# Side-chain swaps in a minibinder against integration host factor subunit beta

The starting design was an 80-residue helical minibinder against integration host factor subunit beta, part of a bacterial DNA-bending protein.

Target: MSNVTKKNLVEMISNRTGLTQVDTKIIVENLLETISRFLQTGKNIEIRGFGRFKVKKKKSRIARNPRTGATVQVVEGFKPVFEASKELKKRVNDKVTSGENASSLTSPAEQNSAKPGEPIY

Starting design: SSADRFIAGFAKFLHGFAQSPEGSFDARMYLRRIAKYIIGNPKIRKFFKRVLEDLKKLAKPDEKEAQKVIKLLEEIVNAQ

Backbone model:
Amino acid sequence: MSNVTKKNLVEMISNRTGLTQVDTKIIVENLLETISRFLQTGKNIEIRGFGRFKVKKKKSRIARNPRTGATVQVVEGFKPVFEASKELKKRVNDKVTSGENASSLTSPAEQNSAKPGEPIY
Amino acid sequence: SSADRFIAGFAKFLHGFAQSPEGSFDARMYLRRIAKYIIGNPKIRKFFKRVLEDLKKLAKPDEKEAQKVIKLLEEIVNAQ
Repeated sequence: MSNVTKKNLVEMISNRTGLTQVDTKIIVENLLETISRFLQTGKNIEIRGFGRFKVKKKKSRIARNPRTGATVQVVEGFKPVFEASKELKKRVNDKVTSGENASSLTSPAEQNSAKPGEPIY
Repeated sequence: SSADRFIAGFAKFLHGFAQSPEGSFDARMYLRRIAKYIIGNPKIRKFFKRVLEDLKKLAKPDEKEAQKVIKLLEEIVNAQ
């Protein structure tokens, strides 16, 4: 099953709304940029009925140099994560298995969750 | 129509942001980022006027944070 890209989403929304692809791209890209900018500040973003974007700290770990036996500490970092709401989880389980609501994945909520690798019909 | 369904979904998404002070601020920052496109492009303005209509239906008058989003969007779509 092929991934739905940002380009594909823009095309689909453009067709559904009658906006040009250029205008649709402006709307979509600025929403994604807003989310990215707030995550860069370490801010959590909660969208009721959809989910929460969070920034989590990666754990430090200790590795051993196999040649010398010396320990080396691997530096901490940060990673963005998404936690789907109960409502979104239910929608995915009810609708994806039935197949009849795949078109609802073009909503703005789906735009914000349009990560590579998610199955979308 | 499919356009109406998408617009309603977008309004619902903005309303979801607007359920907390932090989310309301985020939604308003998004709207400020695109305000020049809304003001300067009749098709984008029409789209957001419809979003505003649906958002007003979703948000009760006492939802203070959602009303901040509505007020800003209304100012933007009626600008000029």

Binder helix 1 laid Phe6, Phe10, Phe13 and Phe17 across largely hydrophobic parts of the target's helices and strands. Helix 2 followed the target helix running through Ile26 and Phe38, while helix 3 covered target Leu19, Asp23 and Ile27.

All structures and binding effects here were computed, not measured in a laboratory. Residues belong to the binder unless labelled as the target's.

## Step 1: Phe13→Trp/Ile34→Ala

With Phe13→Trp/Ile34→Ala included, the binder was predicted to fall far short of the starting design. Phe13 had nestled against target Leu31, Ile47 and Phe50, and Ile34 against target Asn30. The variant could not be placed reliably. Crowding by the indole or lost packing with alanine could each be responsible.

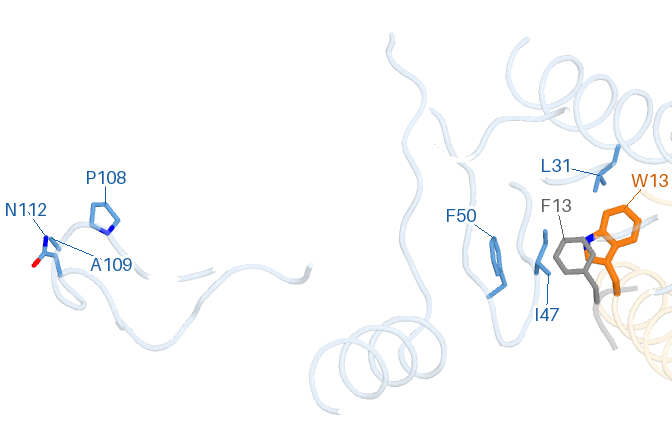
Phe13→Trp near target Leu31, Ile47 and Phe50, with the old side chain gray, the new one orange and target residues blue. Dashes in these pictures mark polar contacts in a single prediction; the text follows the consensus of the predictions, so the two can differ.

## Step 2: Tyr30→His

For Tyr30→His, predicted binding deteriorated sharply relative to the start. Tyrosine had hydrogen-bonded to the backbone of target Ile27 and rested on target Asn30, Leu31 and Thr34. No dependable binding mode emerged with histidine, whose smaller, more polar ring probably covered this patch poorly.

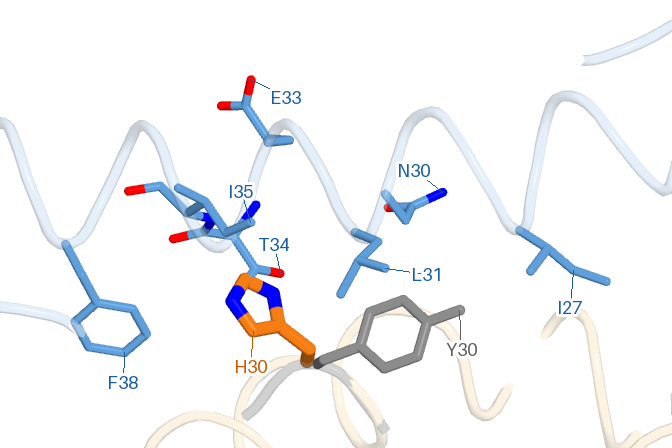
Tyr30→His laid onto the earlier design's pose, near target Ile27, Asn30, Leu31 and Thr34.

## Step 3: Gly16→Trp

Modelled binding with Gly16→Trp was much worse than the start's. Glycine had only grazed target Glu46, Ile47 and Arg48, and the variant's placement was uncertain. The helix may pass too close to this strand to admit a bulky side chain.

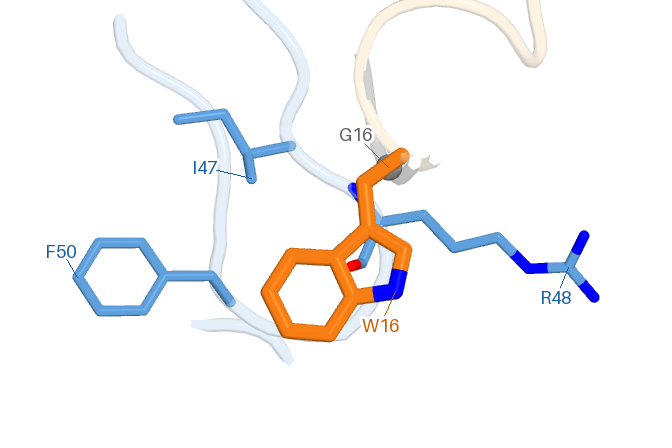
Gly16→Trp beside target Ile47, Arg48 and Phe50.

## Step 4: Asp26→Phe

Against the start, Asp26→Phe won on predicted affinity and became the best design so far. Aspartate had touched target Phe38 and formed a salt bridge with target Lys43. Phenylalanine reached target Leu31, Thr34, Ile35, Phe38 and Ile45. Filling this mostly nonpolar site apparently outweighed losing the salt bridge, along with Ser2's packing against target Arg16 and Phe13's against target Leu31.

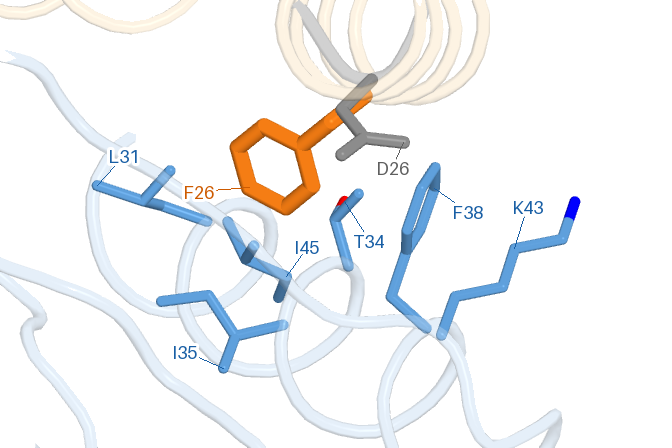
Asp26→Phe among target Leu31, Thr34, Ile35, Phe38, Lys43 and Ile45.

## Step 5: Ala3→Leu/Gly9→Ile

Swapped into the Phe26 design, Ala3→Leu/Gly9→Ile impaired predicted binding. Leu3 kept alanine's contact with target Thr17 but lost its backbone hydrogen bond to target Arg16. Gly9 had brushed target Pro116, and isoleucine found no consistent partner. Hydrogen bonds from Ser2 to target Arg16 and Gln19 to target Arg48 also disappeared, so helix 1 may have shifted.

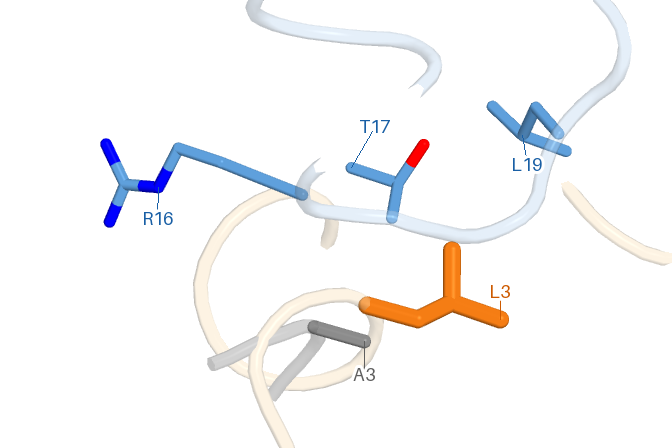
Ala3→Leu near target Arg16, Thr17 and Leu19.

## Step 6: Ile34→Val

Carrying Ile34→Val, the binder was expected to track the best design so far closely. In that design Ile34 lay against target Ile26 and Ile27, whereas valine met target Asn30. A slightly smaller branched side chain seemed adequate, but isoleucine stayed.

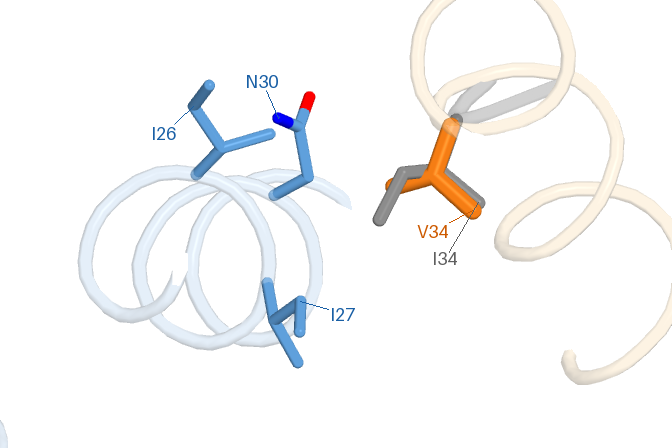
Ile34→Val with target Ile26, Ile27 and Asn30.

## Step 7: Gln19→Trp

For Gln19→Trp, computed binding improved on the best design so far, and the swap joined Phe26. Glutamine had both touched and hydrogen-bonded to target Arg48. Tryptophan gave up the bond but lay against target Glu46 and Arg48. Charged side chains have nonpolar stems, which probably offered the broad indole a useful surface.

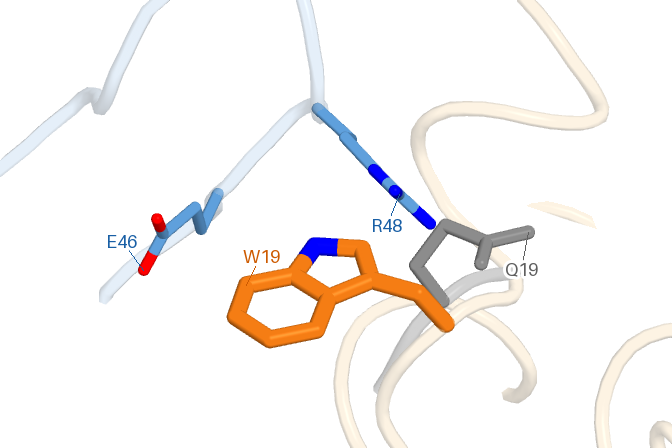
Gln19→Trp beside target Glu46 and Arg48.

## Step 8: Phe6→Met/Tyr37→Phe

Predicted binding with Phe6→Met/Tyr37→Phe fell far below that of the best design so far. Phe6 had covered target Ile13 and Thr17, and Tyr37 had leaned on target Ile26. The variant gave no trustworthy complex, leaving open whether the lost ring, the lost hydroxyl or both mattered.

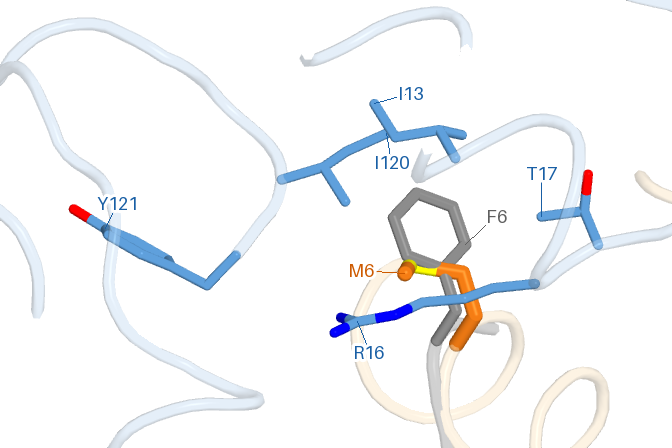
Phe6→Met near target Ile13, Arg16 and Thr17.

## Step 9: Ala3→Leu

Against the best design so far, Ala3→Leu alone lost on predicted affinity. Contact with target Thr17 survived, but position 3 and Ser2 again lost their hydrogen bonds to target Arg16. Leucine's bulk plausibly held the helix tip away, which could also account for step 5.

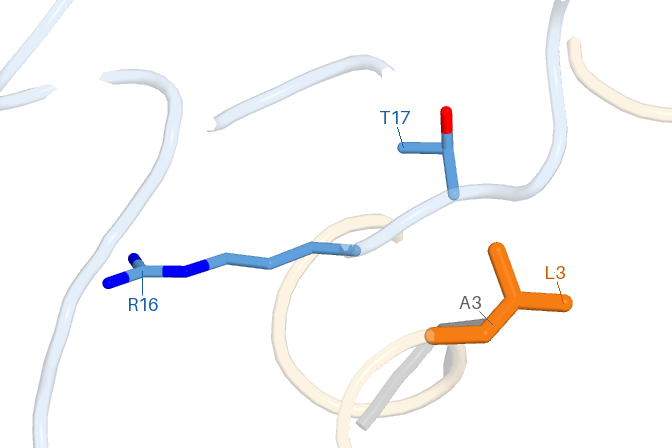
Ala3→Leu with target Arg16 and Thr17.

## Step 10: Phe13→Met/Lys43→Arg

Introduced into the best design so far, Phe13→Met/Lys43→Arg left modelled binding about the same, and the pair was not kept. Methionine touched target Leu31 in place of the ring's contacts with target Ile47, Phe50 and Tyr121. Arginine formed a salt bridge with target Asp23, which lysine had scarcely reached. The effects may have been small or may have cancelled.

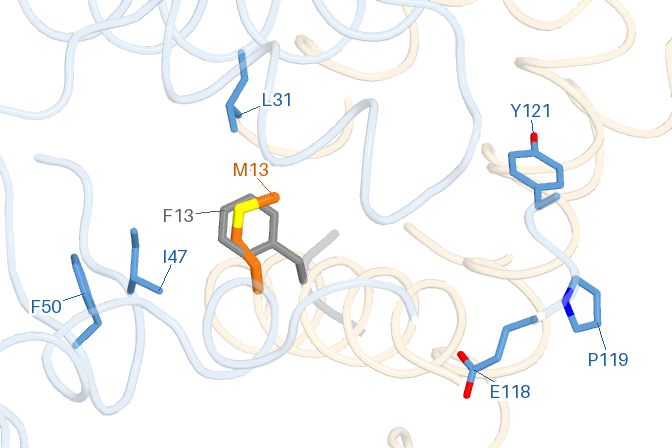
Phe13→Met among target Leu31, Ile47, Phe50 and Tyr121.

## Step 11: Phe17→Tyr

With Phe17→Tyr present, the binder was predicted to underperform the best design so far. Both rings sat on target Ile45 and Ile47, so the contacts did not explain the drop. An added hydroxyl may be costly to accommodate against this nonpolar surface.

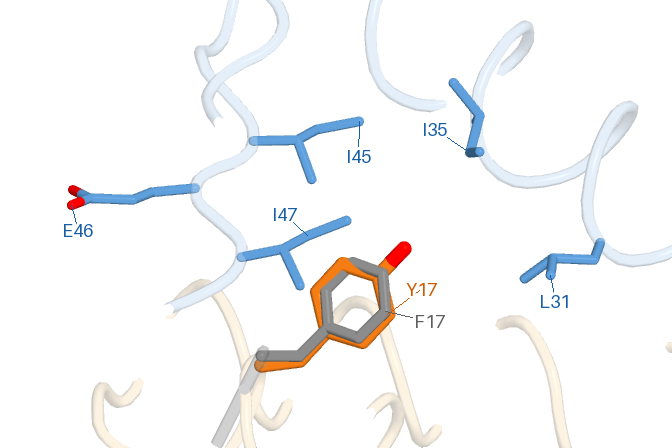
Phe17→Tyr near target Ile45, Glu46 and Ile47.

## Step 12: Phe17→Ala/Lys43→Arg

For Phe17→Ala/Lys43→Arg, predicted binding improved over the best design so far, and both swaps were carried forward. Alanine surrendered the ring's packing against target Ile45 and Ile47, only skimming target Glu46, Ile47 and Arg48. Arg43 again paired with target Asp23, while Phe26 lost touch with target Leu31. A smaller residue might let helix 1 settle closer, and the salt bridge might help, but neither swap was tested alone.

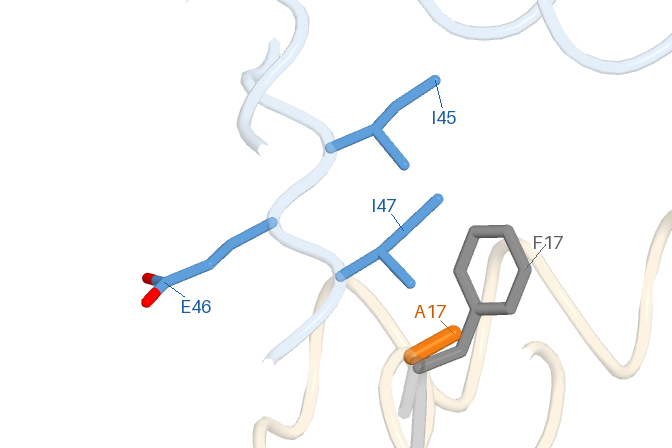
Phe17→Ala beside target Ile45, Glu46 and Ile47.

## Step 13: Phe25→Glu

Against the updated best design, Phe25→Glu roughly tied on predicted affinity and was set aside. Glutamate retained contact with target Phe38 and added a salt bridge to target Lys43, perhaps compensating for the lost aromatic surface.

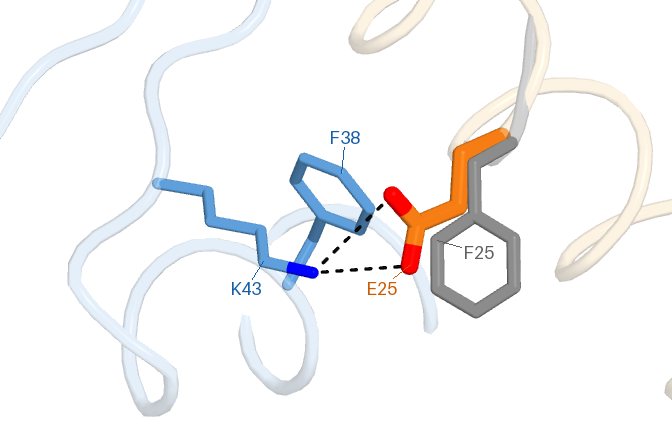
Phe25→Glu with target Phe38 and Lys43.

## Step 14: Phe13→Met

Swapped alone into the best design so far, Phe13→Met hardly altered computed binding. Methionine held onto target Leu31 and Ile47, though not target Phe50. A flexible hydrophobic chain could apparently stand in for the ring, but Phe13 remained.

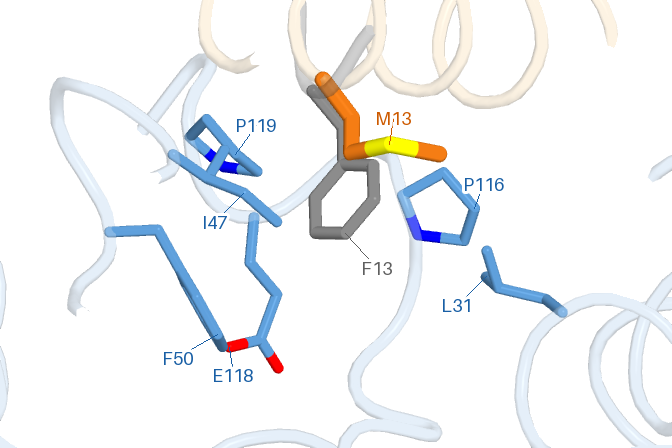
Phe13→Met near target Leu31, Ile47 and Phe50.

## Step 15: Tyr30→Phe

With Tyr30→Phe included, the binder was expected to keep pace with the best design so far, so tyrosine stayed. The ring still met target Asn30, Leu31 and Thr34, without the hydrogen bond to target Ile27. Phe10 also lost target Ile27, and Phe13 lost target Leu31. Alongside the histidine result, this suggested that a hydrophobic ring mattered more than the hydroxyl.

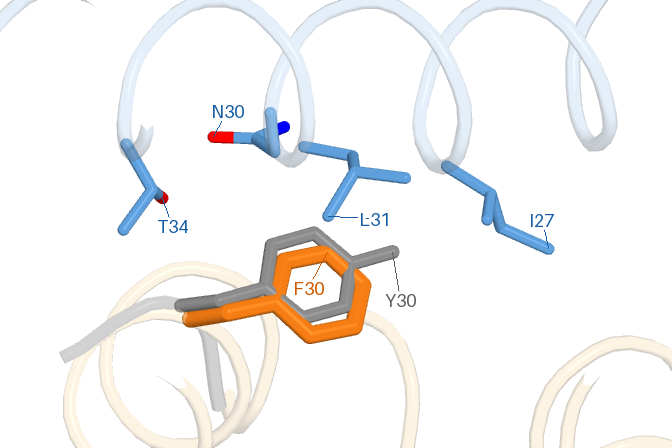
Tyr30→Phe among target Ile27, Asn30, Leu31 and Thr34.

## Step 16: Phe25→Ile/Arg43→Met

For Phe25→Ile/Arg43→Met, predicted binding stayed near that of the best design so far, and neither swap was kept. Isoleucine preserved the contact with target Phe38. Methionine lost the salt bridge and merely brushed target Leu19 and Asp23. That charge pair therefore looked dispensable, unless Ile25 masked its loss.

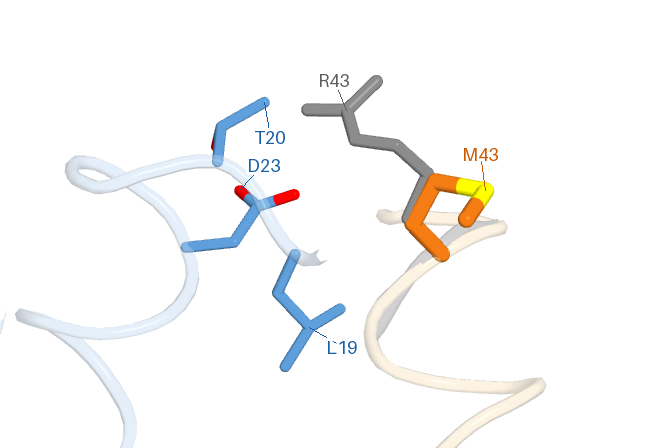
Arg43→Met near target Leu19, Thr20 and Asp23.

## Step 17: Ser2→Gly

Modelled binding with Ser2→Gly held level with the best design so far. Both residues made only glancing contact with target Arg16, suggesting that serine contributed little in this design. It was left in place.

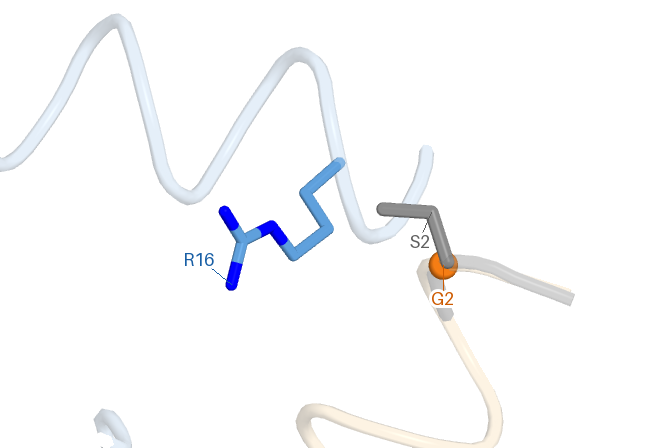
Ser2→Gly beside target Arg16.

## Step 18: Gly9→Leu/Tyr30→Phe

Against the best design so far, Gly9→Leu/Tyr30→Phe came out about even on predicted affinity and was not adopted. Neither residue at position 9 engaged the target consistently. Phe30 again kept the ring's packing without the hydrogen bond. Elsewhere, Ser2 gained a hydrogen bond to the backbone of target Arg16, and Phe10 lost contact with target Ile27.

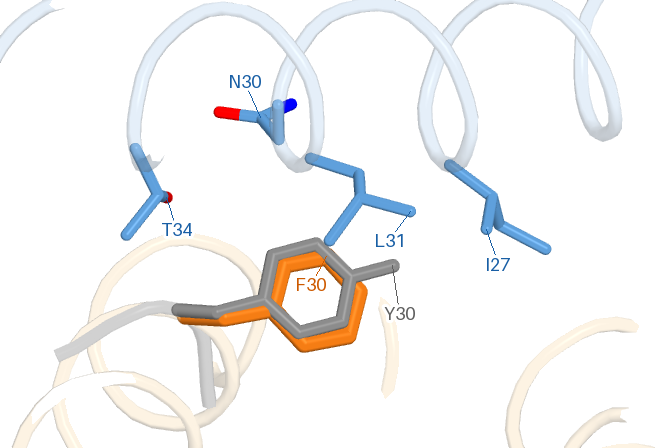
Tyr30→Phe with target Ile27, Asn30, Leu31 and Thr34.

## Step 19: Phe25→Leu

Placed in the best design so far, Phe25→Leu made little difference to predicted binding and was not retained. Leucine touched target Phe38 just as phenylalanine, glutamate and isoleucine had, suggesting that this contact needed no ring.

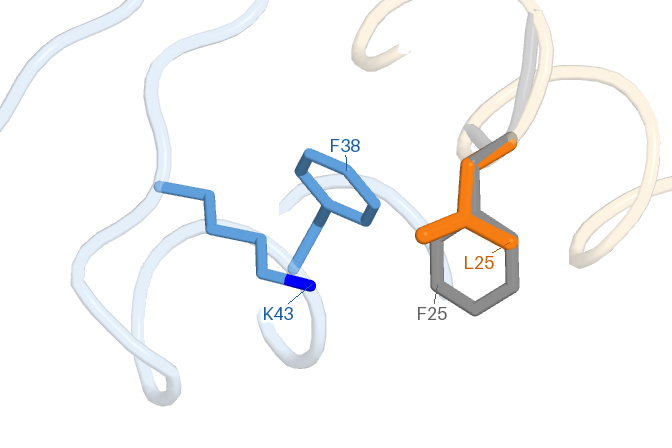
Phe25→Leu near target Phe38 and Lys43.

## What this target wants from a binder

The best design overall came from step 12. It carried Phe17→Ala/Gln19→Trp/Asp26→Phe/Lys43→Arg, had a confidently modelled interface and was predicted to bind far better than the start.

Final design: SSADRFIAGFAKFLHGAAWSPEGSFFARMYLRRIAKYIIGNPRIRKFFKRVLEDLKKLAKPDEKEAQKVIKLLEEIVNAQ

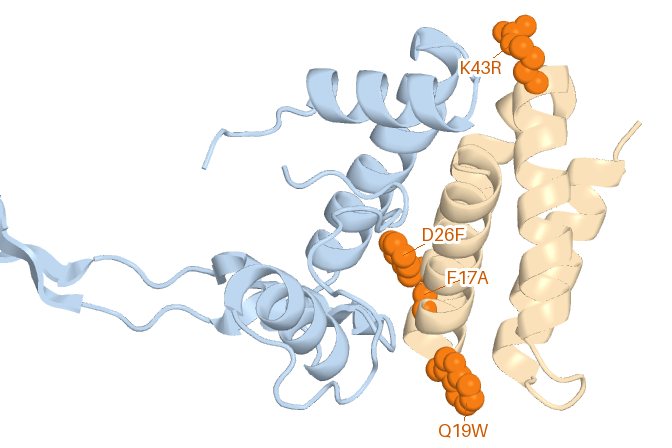
The whole final complex, with the target pale blue, the binder pale orange and side chains that differ from the start as orange spheres.

The predictions favor an aromatic center on helix 2: Phe26 against target Thr34, Ile35, Phe38 and Ile45, and tyrosine or phenylalanine at position 30 over target Leu31. Phe10, Ile34, Tyr37, Ile44, Phe47 and Phe48 extend the nonpolar cover around target Ile26 and Ile27, while Asn41 and Arg43 supply polar partners for target Asp23.

Along helix 1, they favor small residues where the backbones meet, with Ala3 hydrogen-bonding to target Arg16 and Gly16 to target Arg48. Larger side chains do the packing: Phe6, phenylalanine or methionine at 13, and Trp19 against target Arg48. Alanine at 17 is favored in combination with Arg43. Position 25 accepts varied chemistry, and glycine at 2 and valine at 34 are tolerated.

The predictions argue against leucine at 3, tryptophan at 16, tyrosine at 17, aspartate at 26 and histidine at 30. They also strongly disfavor Phe13→Trp/Ile34→Ala and Phe6→Met/Tyr37→Phe, although neither loss can be assigned to a single swap.